Reading the interface of a minibinder and a DUF2023 protein

The starting design was a helical minibinder of 67 residues, modelled with its second and third helices lying against a mostly helical surface of a DUF2023 domain-containing protein from Bacteroidota. The structures and binding effects described here all came from computation, not from measurement.

Target sequence: MNRSTSLKLGIDNSDRMRVTCAEYKSAEMQILMHHVYEYKKGLRNLVLHTMHMKEQYKTEELLKRRGISFITQALSSSKINVFFGDSKCVSIIKSFGNKNLNEFSDEEDFILGTMLGYDRMQQCERFLKRKELQSKALFCHMNSTKSHS

Starting design: MDFEKGLDVFEKLPENEKELVRRIIKDYRELKEILDSGAYKSEKQKDLFEFDAMMLEDGWEELIKSR

The predicted pose of the binder on its target:
């Protein structure tokens, strides 16, 4: 009858709880939960997390039952990006439209980096660099197309 | 955790899932006692216990709401 006799393992409570959680949550879902914890502690206002698309349904259900705003976007044939956190932050991301991060404008990229909590001066430097590269690319294109077409 | 919300669903679970839920509740109560009494040695350990408690609470909600 007592097949699961409790063993005195000498491990702390955290290790035992991890064993219990591993019975029903994959390692990817446990990583997601840690990001959720960071958000709920106020360490982050917006989280961007990349994961396998097979976890999308479970991730969306988890965020819904915890009342956390989110949006998911396809990243590749097998991966998704999940943005979640403060409802105002998520609404701003939704306003950018359905597109991948590499399609974000310089302004959208700056807003995202700021909301993710990245260093503000680094985000300013990144913004100016992206604008410089964009201007340079346009100038080179205009000079290379001298045809009247 | 809201035991009243889940009691009807719990009674319908297969026995292996009932046992998992019992362990979740036991572990959650133990963590809450540790947190409430301050029986942790650092802020880092407190954060780990709070995280584990959140995971157990979500496990309860997932198992109960999946029915």
């Amino acid at each position: 009858m007592n097949r699961s006799t409790s063993l005195k393992l000498g491990i702390d409570n955290s290790d035992r709880m991890r064993v219990t959680c591993a019975e029903y949550k994959s390692a990817e879902m446990q990583i997601l939960m840690h990001h959720v914890y960071e958000y709920k502690k106020g360490l982050r206002n917006l989280v961007l997390h990349t994961m396998h698309m097979k976890e999308q349904y479970k991730t969306e259900e988890l965020l819904k039952r915890r009342g956390i705003s989110f949006i998911t976007q396809a990243l590749s044939s097998s991966k998704i990006n999940v943005f979640f956190g403060d409802s105002k932050c998520v609404s701003i991301i939704k306003s950018f439209g359905n597109k991948n991060l590499n399609e974000f404008s310089d302004e959208e990229d700056f807003i995202l980096g700021t909301m993710l909590g990245y260093d503000r001066m680094q985000q300013c430097e990144r913004f100016l660099k992206r604008k410089e590269l964009q201007s340079k690319a346009l100038f080179c294109h205009m000079n290379s197309t001298k045809s009247h077409s | 955790m809201d035991f009243e919300k889940g009691l009807d669903v719990f009674e319908k679970l297969p026995e292996n899932e009932k046992e998992l839920v019992r362990r979740i509740i036991k572990d959650y109560r133990e963590l809450k006692e540790i947190l409430d009494s301050g029986a942790y040695k650092s802020e880092k350990q407190k954060d780990l216990f709070e995280f584990d408690a959140m995971m157990l609470e979500d496990g309860w909600e997932e198992l109960i709401k999946s029915r």

With each chain numbered along its sequence, the binder's second helix ran beside target residues N13 to Y24. Its third helix reached from target Y37 and K41, across M33 and C21, to K25, R65 and R66. Each step made one substitution in the parent sequence, the best design up to that point, and was judged against it.

The first step was F51W in the binder's third helix, where the phenylalanine rested on target M33, H34 and Y37. The variant was a poorer predicted binder. No reliable pose emerged, so any explanation is tentative, but the larger ring may have been hard to accommodate in this parent.

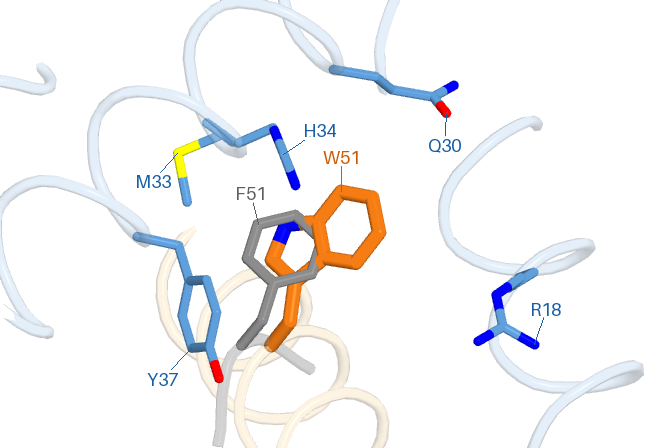
F51W near target M33, H34 and Y37, with the old side chain gray, the new one orange and target residues blue, as in all the close-ups. Here and below, any dashes link polar atoms that lie close in one sampled model; the text goes by what most predictions agree on, which may be fewer bonds.

Next came M55E, one turn along. Binder M55 lay against target C21, Q30 and M33 and had a backbone hydrogen bond with target Y24. This too gave a poorer predicted binder, with an uncertain placement. Glutamate is costly to remove from water, and probably suited this largely nonpolar patch less well than methionine.

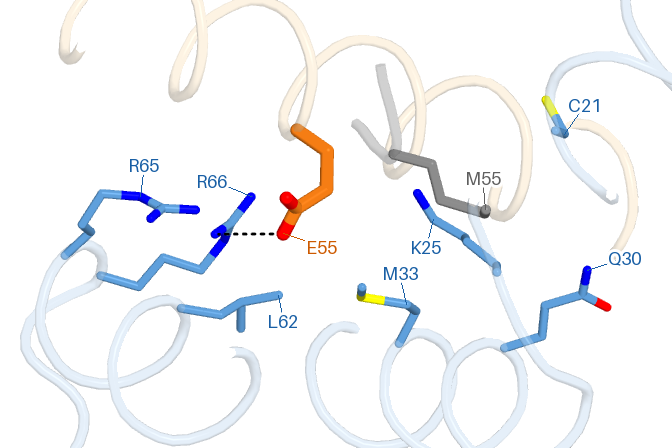
M55E with target C21, Q30, M33 and nearby residues.

D47L replaced a third-helix aspartate that touched target Y37, hydrogen-bonded to it and formed a salt bridge with target K41. The result was a poorer predicted binder that could not be positioned with confidence. Leucine has neither charge nor side-chain hydrogen bonds, which likely mattered here.

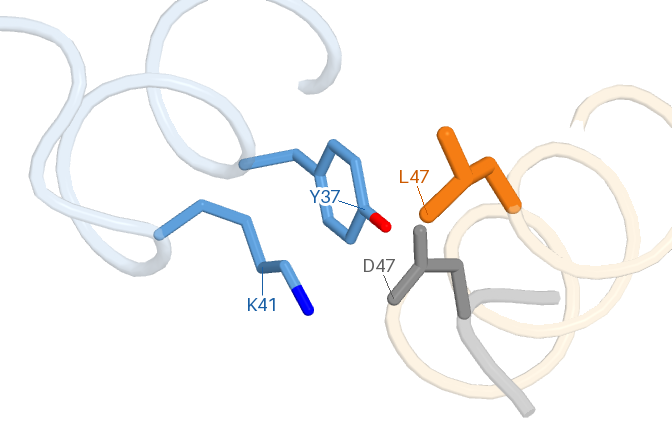
D47L beside target Y37 and K41.

Binder M54, nestled among target M33, V36, Y37 and R66, was then changed by M54E. The substitution made a poorer predicted binder, and the model settled on no dependable complex. Any attraction to R66 was presumably outweighed by placing a charge against the nonpolar residues around it.

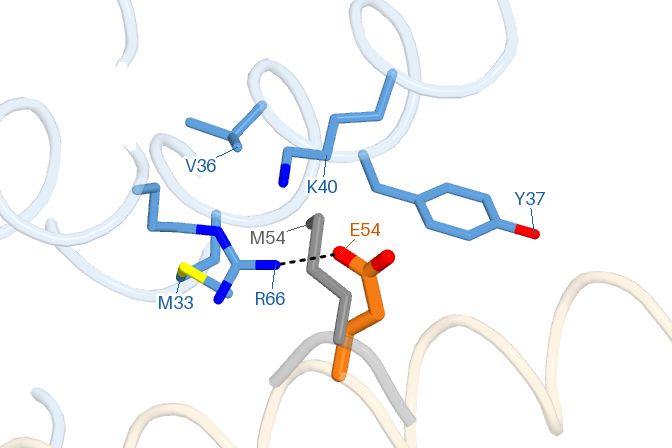
M54E among target M33, V36, Y37, K40 and R66.

In the second helix, I24N altered an isoleucine that leaned on target Y24. A poorer predicted binder resulted, again without a trustworthy pose. Asparagine is polar and lacks isoleucine's branched hydrocarbon surface, so it may have covered the tyrosine ring less well.

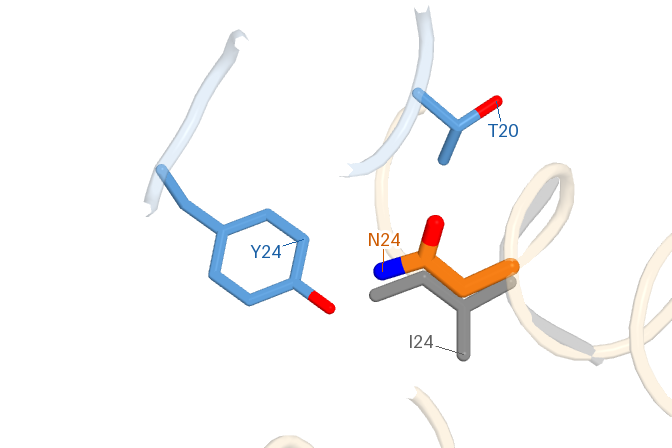
I24N, laid onto the parent's pose, near target T20 and Y24.

D58E lengthened a third-helix side chain by one carbon. The aspartate contacted target K25, M33 and L62, with salt bridges to K25 and R65. The variant was a poorer predicted binder, its position unresolved. Since the charge was unchanged, the reach of the side chain seemed to matter at this crowded site.

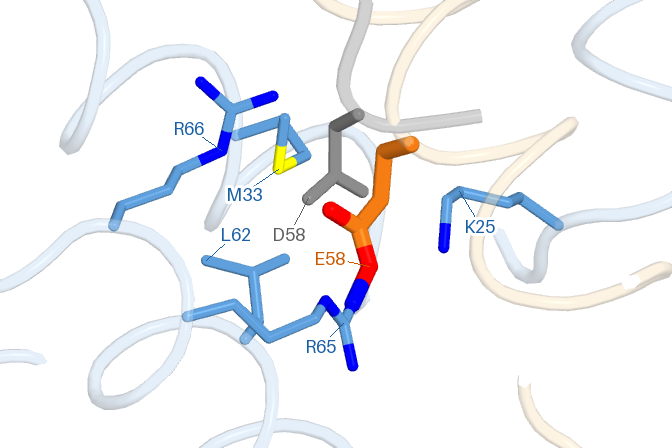
D58E with target K25, M33, L62, R65 and R66.

F51H returned to the binder phenylalanine seated on target M33, H34 and Y37. Histidine produced a poorer predicted binder and no convincing arrangement of the chains. Its smaller, more polar ring probably offered too little hydrophobic surface.

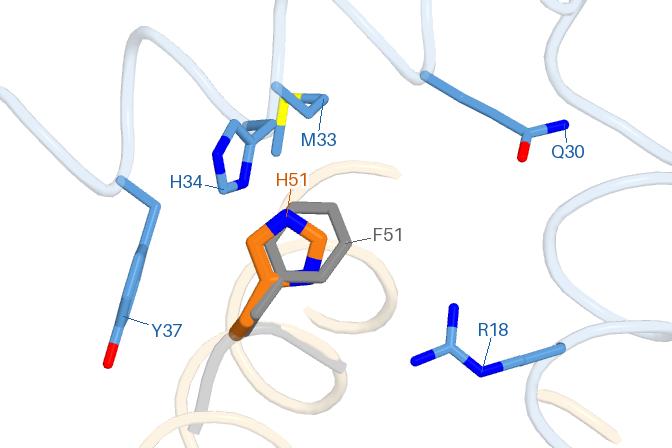
F51H near target R18, Q30, M33, H34 and Y37.

K41E reversed the charge of the binder's own K41, a loop residue with no consistent target contact. This variant was a better predicted binder and became the parent sequence. The glutamate only grazed target I11, so the contacts did not explain the gain. A more negative binder may have suited a target surface rich in lysine and arginine.

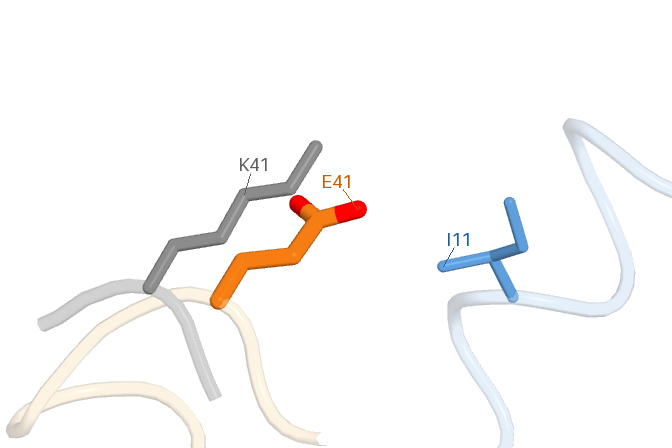
K41E in the binder loop, with target I11.

L20V shortened a second-helix leucine that sat against target Y24. The change left a poorer predicted binder with no well-defined pose. Valine may have fallen short of the tyrosine, and it is also less favorable in a helix.

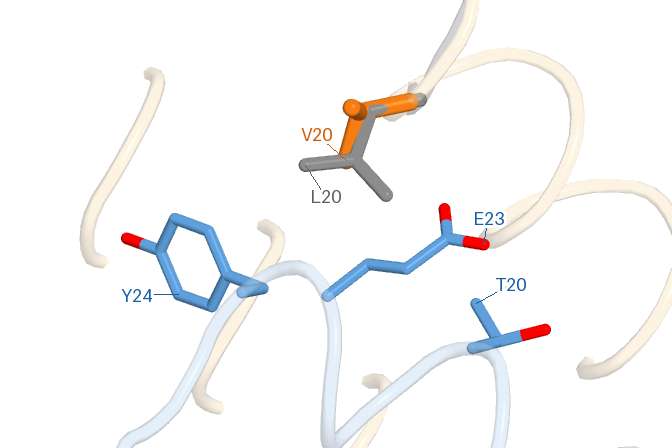
L20V, superimposed on the parent's pose, beside target T20, E23 and Y24.

The following step was E62R, near the end of the third helix. In this parent, binder E62 hydrogen-bonded to target Y24, lay against Y24 and R65, and paired with the charges of K25 and R65. Arginine made a far poorer predicted binder. Its placement was uncertain, but repulsion from K25 and R65 was a natural explanation.

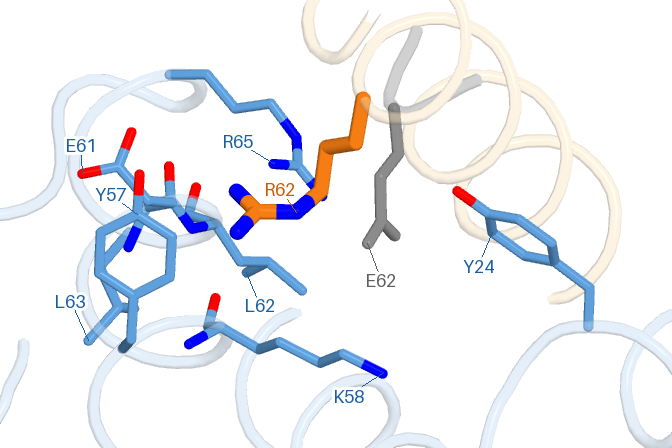
E62R, overlaid on the parent's pose, with target Y24, K58, L62, R65 and their neighbors.

L31A trimmed a second-helix leucine in contact with target M17. It yielded a better predicted binder and was carried forward along with K41E. Alanine still touched M17, binder F49 now reached M17 too, and binder L20 regained contact with target E23. Meanwhile, binder M55 left target Q30, and the salt bridges from binder E61 to target R66 and binder E62 to target R65 disappeared. The smaller residue may have let the helices settle differently around M17, at some cost to the far end of the interface.

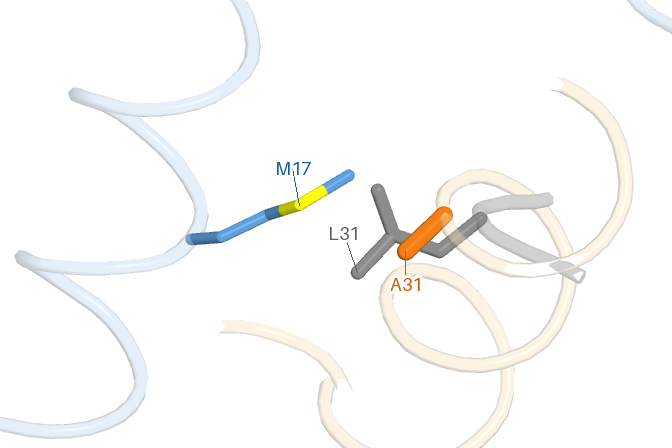
L31A next to target M17.

F51W was then tried in the new parent, where binder F51 touched target R18 as well as M33, H34 and Y37. The variant was a far poorer predicted binder, and no credible complex was obtained. This arrangement may have left little room for a larger ring.

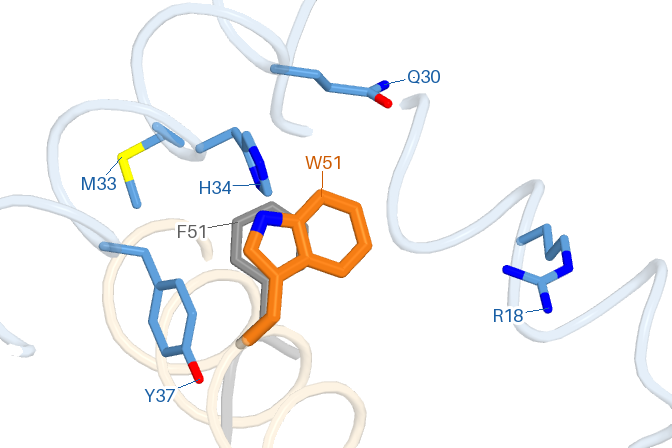
F51W among target R18, Q30, M33, H34 and Y37.

E62L replaced the binder glutamate whose remaining link was a salt bridge to target K25. The outcome was a far poorer predicted binder, whose pose stayed in doubt. Leucine could offer the lysine no polar partner, which plausibly accounted for the drop.

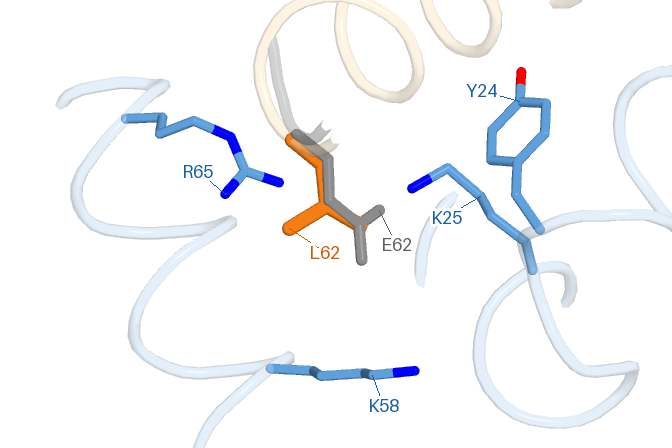
E62L, placed on the parent's pose, near target Y24, K25, K58 and R65.

G59W put the largest side chain where the third helix had none. The glycine only brushed target Y24 and K25. With tryptophan, the design was a far poorer predicted binder and lacked a reliable pose. The helix probably passed too close to the target here to admit such bulk.

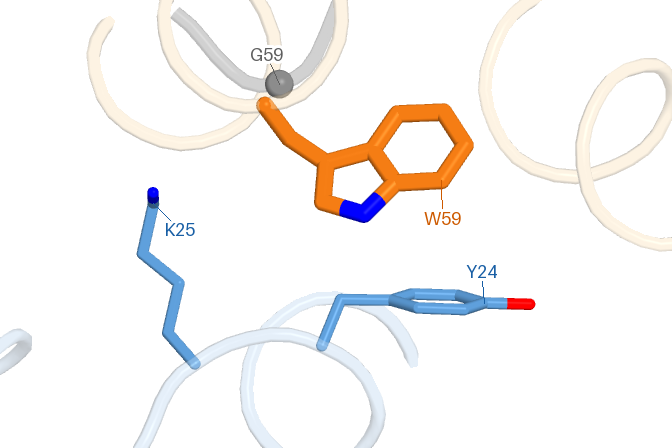
G59W beside target Y24 and K25.

D52L changed a third-helix aspartate that hydrogen-bonded to target S14, touched M17 and formed a salt bridge with R18. The variant was a far better predicted binder and became the parent sequence, keeping K41E and L31A. Leucine fitted against S14, M17 and R18, and binder M55 recovered its contact with target Q30. The aspartate's polar bonds may not have repaid the cost of shielding its charge from water, whereas leucine could cover the methionine and the hydrocarbon stem of the arginine. A salt bridge in a model was thus no guarantee that a position wanted a charge.

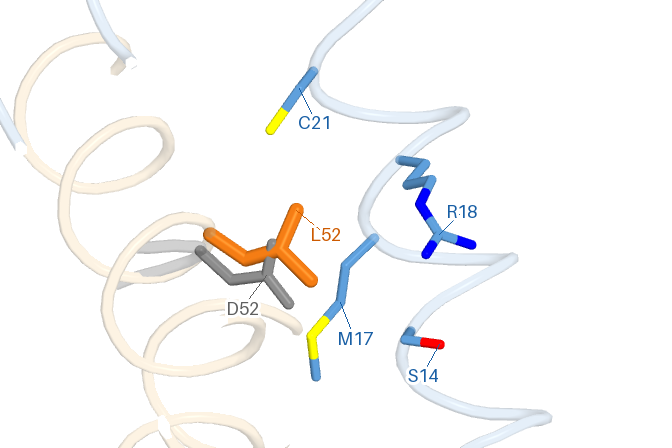
D52L with target S14, M17, R18 and C21.

F51W was made again, now beside L52, with the phenylalanine resting on target M33, H34 and Y37. This time the variant was about as good a predicted binder as its parent, which was retained. Tryptophan kept H34 and Y37 but traded M33 for Q30. Binder D47 gained packing against target Y37 while losing its backbone hydrogen bond there, and binder M55 picked up target K25. The improved neighboring interface perhaps absorbed a rearrangement that earlier parents could not, showing how a substitution's effect can depend on its background.

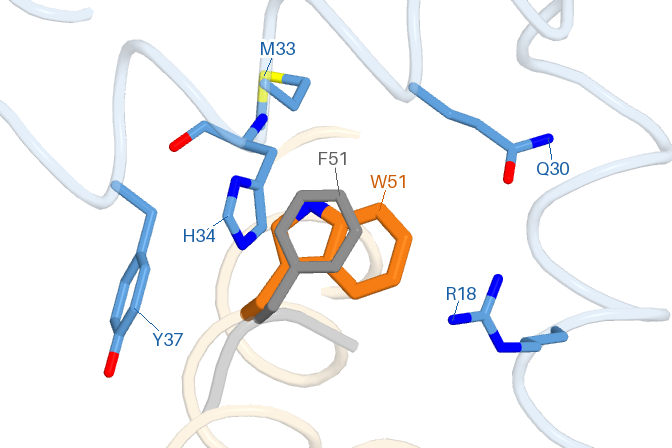
F51W with target R18, Q30, M33, H34 and Y37.

I24M revisited the binder isoleucine lying on target Y24. Methionine gave a poorer predicted binder. It no longer packed against Y24 and merely skimmed target T20. Taken with I24N, this suggested that the site needed isoleucine's compact, branched shape as well as its nonpolar character.

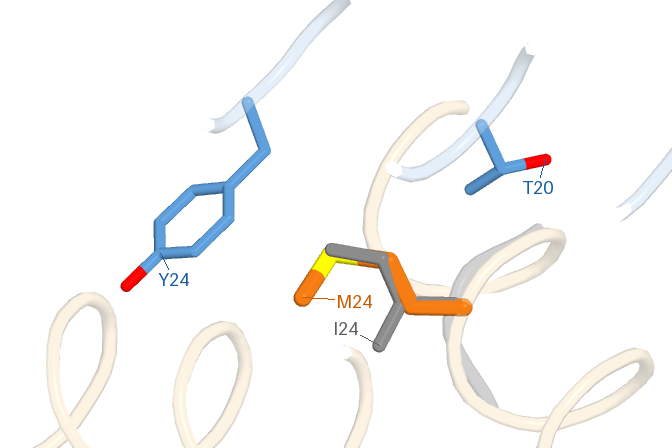
I24M near target T20 and Y24.

E50N replaced a third-helix glutamate that lay on target Y37, hydrogen-bonded to it and made a salt bridge with target K41. This was a far poorer predicted binder. Asparagine still touched Y37 but made neither polar link, and binder D58 lost its packing against target K25. The shorter, neutral side chain apparently could not supply the reach and charge this site required.

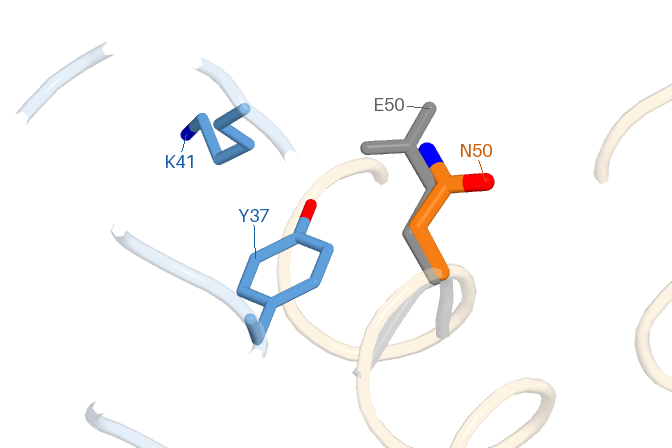
E50N beside target Y37 and K41.

E62Q removed the charge from the binder glutamate paired with target K25 while keeping its shape. The variant was neither a better nor a poorer predicted binder to any clear degree, and the parent stood. Glutamine hydrogen-bonded to target K25 and the backbone of Y24 and rested on R65, while binder D58 lost touch with target L62. A neutral polar partner seemed sufficient here, although arginine and leucine had been tried in earlier parents, so the comparison with them was imperfect.

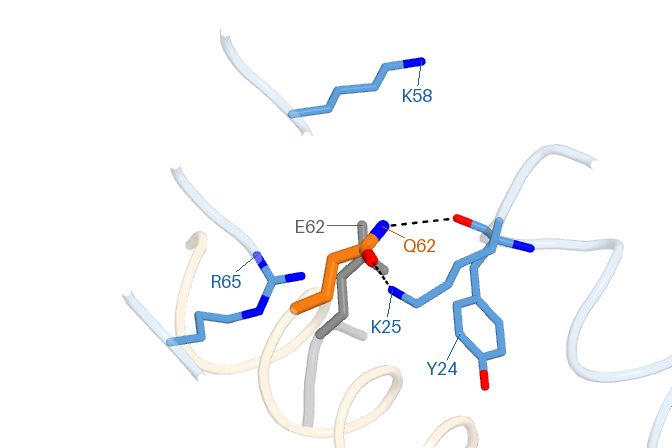
E62Q with target Y24, K25, K58 and R65.

The best design overall carried K41E, L31A and D52L. It was a far better predicted binder than the starting design, and its interface was modelled with confidence.

Final design: MDFEKGLDVFEKLPENEKELVRRIIKDYREAKEILDSGAYESEKQKDLFEFLAMMLEDGWEELIKSR

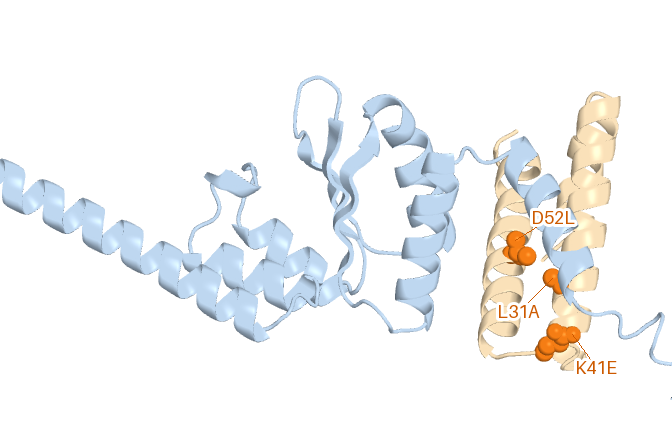
The whole final complex, with the target pale blue, the binder pale orange and the side chains that differ from the start as orange spheres.

For this target, the predictions favored a nonpolar center on the binder's third helix: leucine at 52 against target S14, M17 and R18, methionines at 54 and 55 around target M33, and phenylalanine at 51 by target H34 and Y37. Tryptophan at 51 was tolerated only once L52 was present, and brought no gain. On the second helix, they favored L20 and I24 against target Y24, and a small residue at 31 beside target M17.

Around that center, the predictions favored acidic binder residues facing the target's positive charges: D47 and E50 at target Y37 and K41, and the short D58 at target K25 and R65. Binder position 62 accepted glutamate or glutamine, and glutamate was preferred to lysine at binder loop position 41, for less clear reasons. The changes to avoid, by these predictions, were acidic residues at 52, 54 or 55, histidine at 51, bulk at 59, arginine or leucine at 62, and substitutions that gave up the packing on target Y24 or the polar links to target Y37 and K41.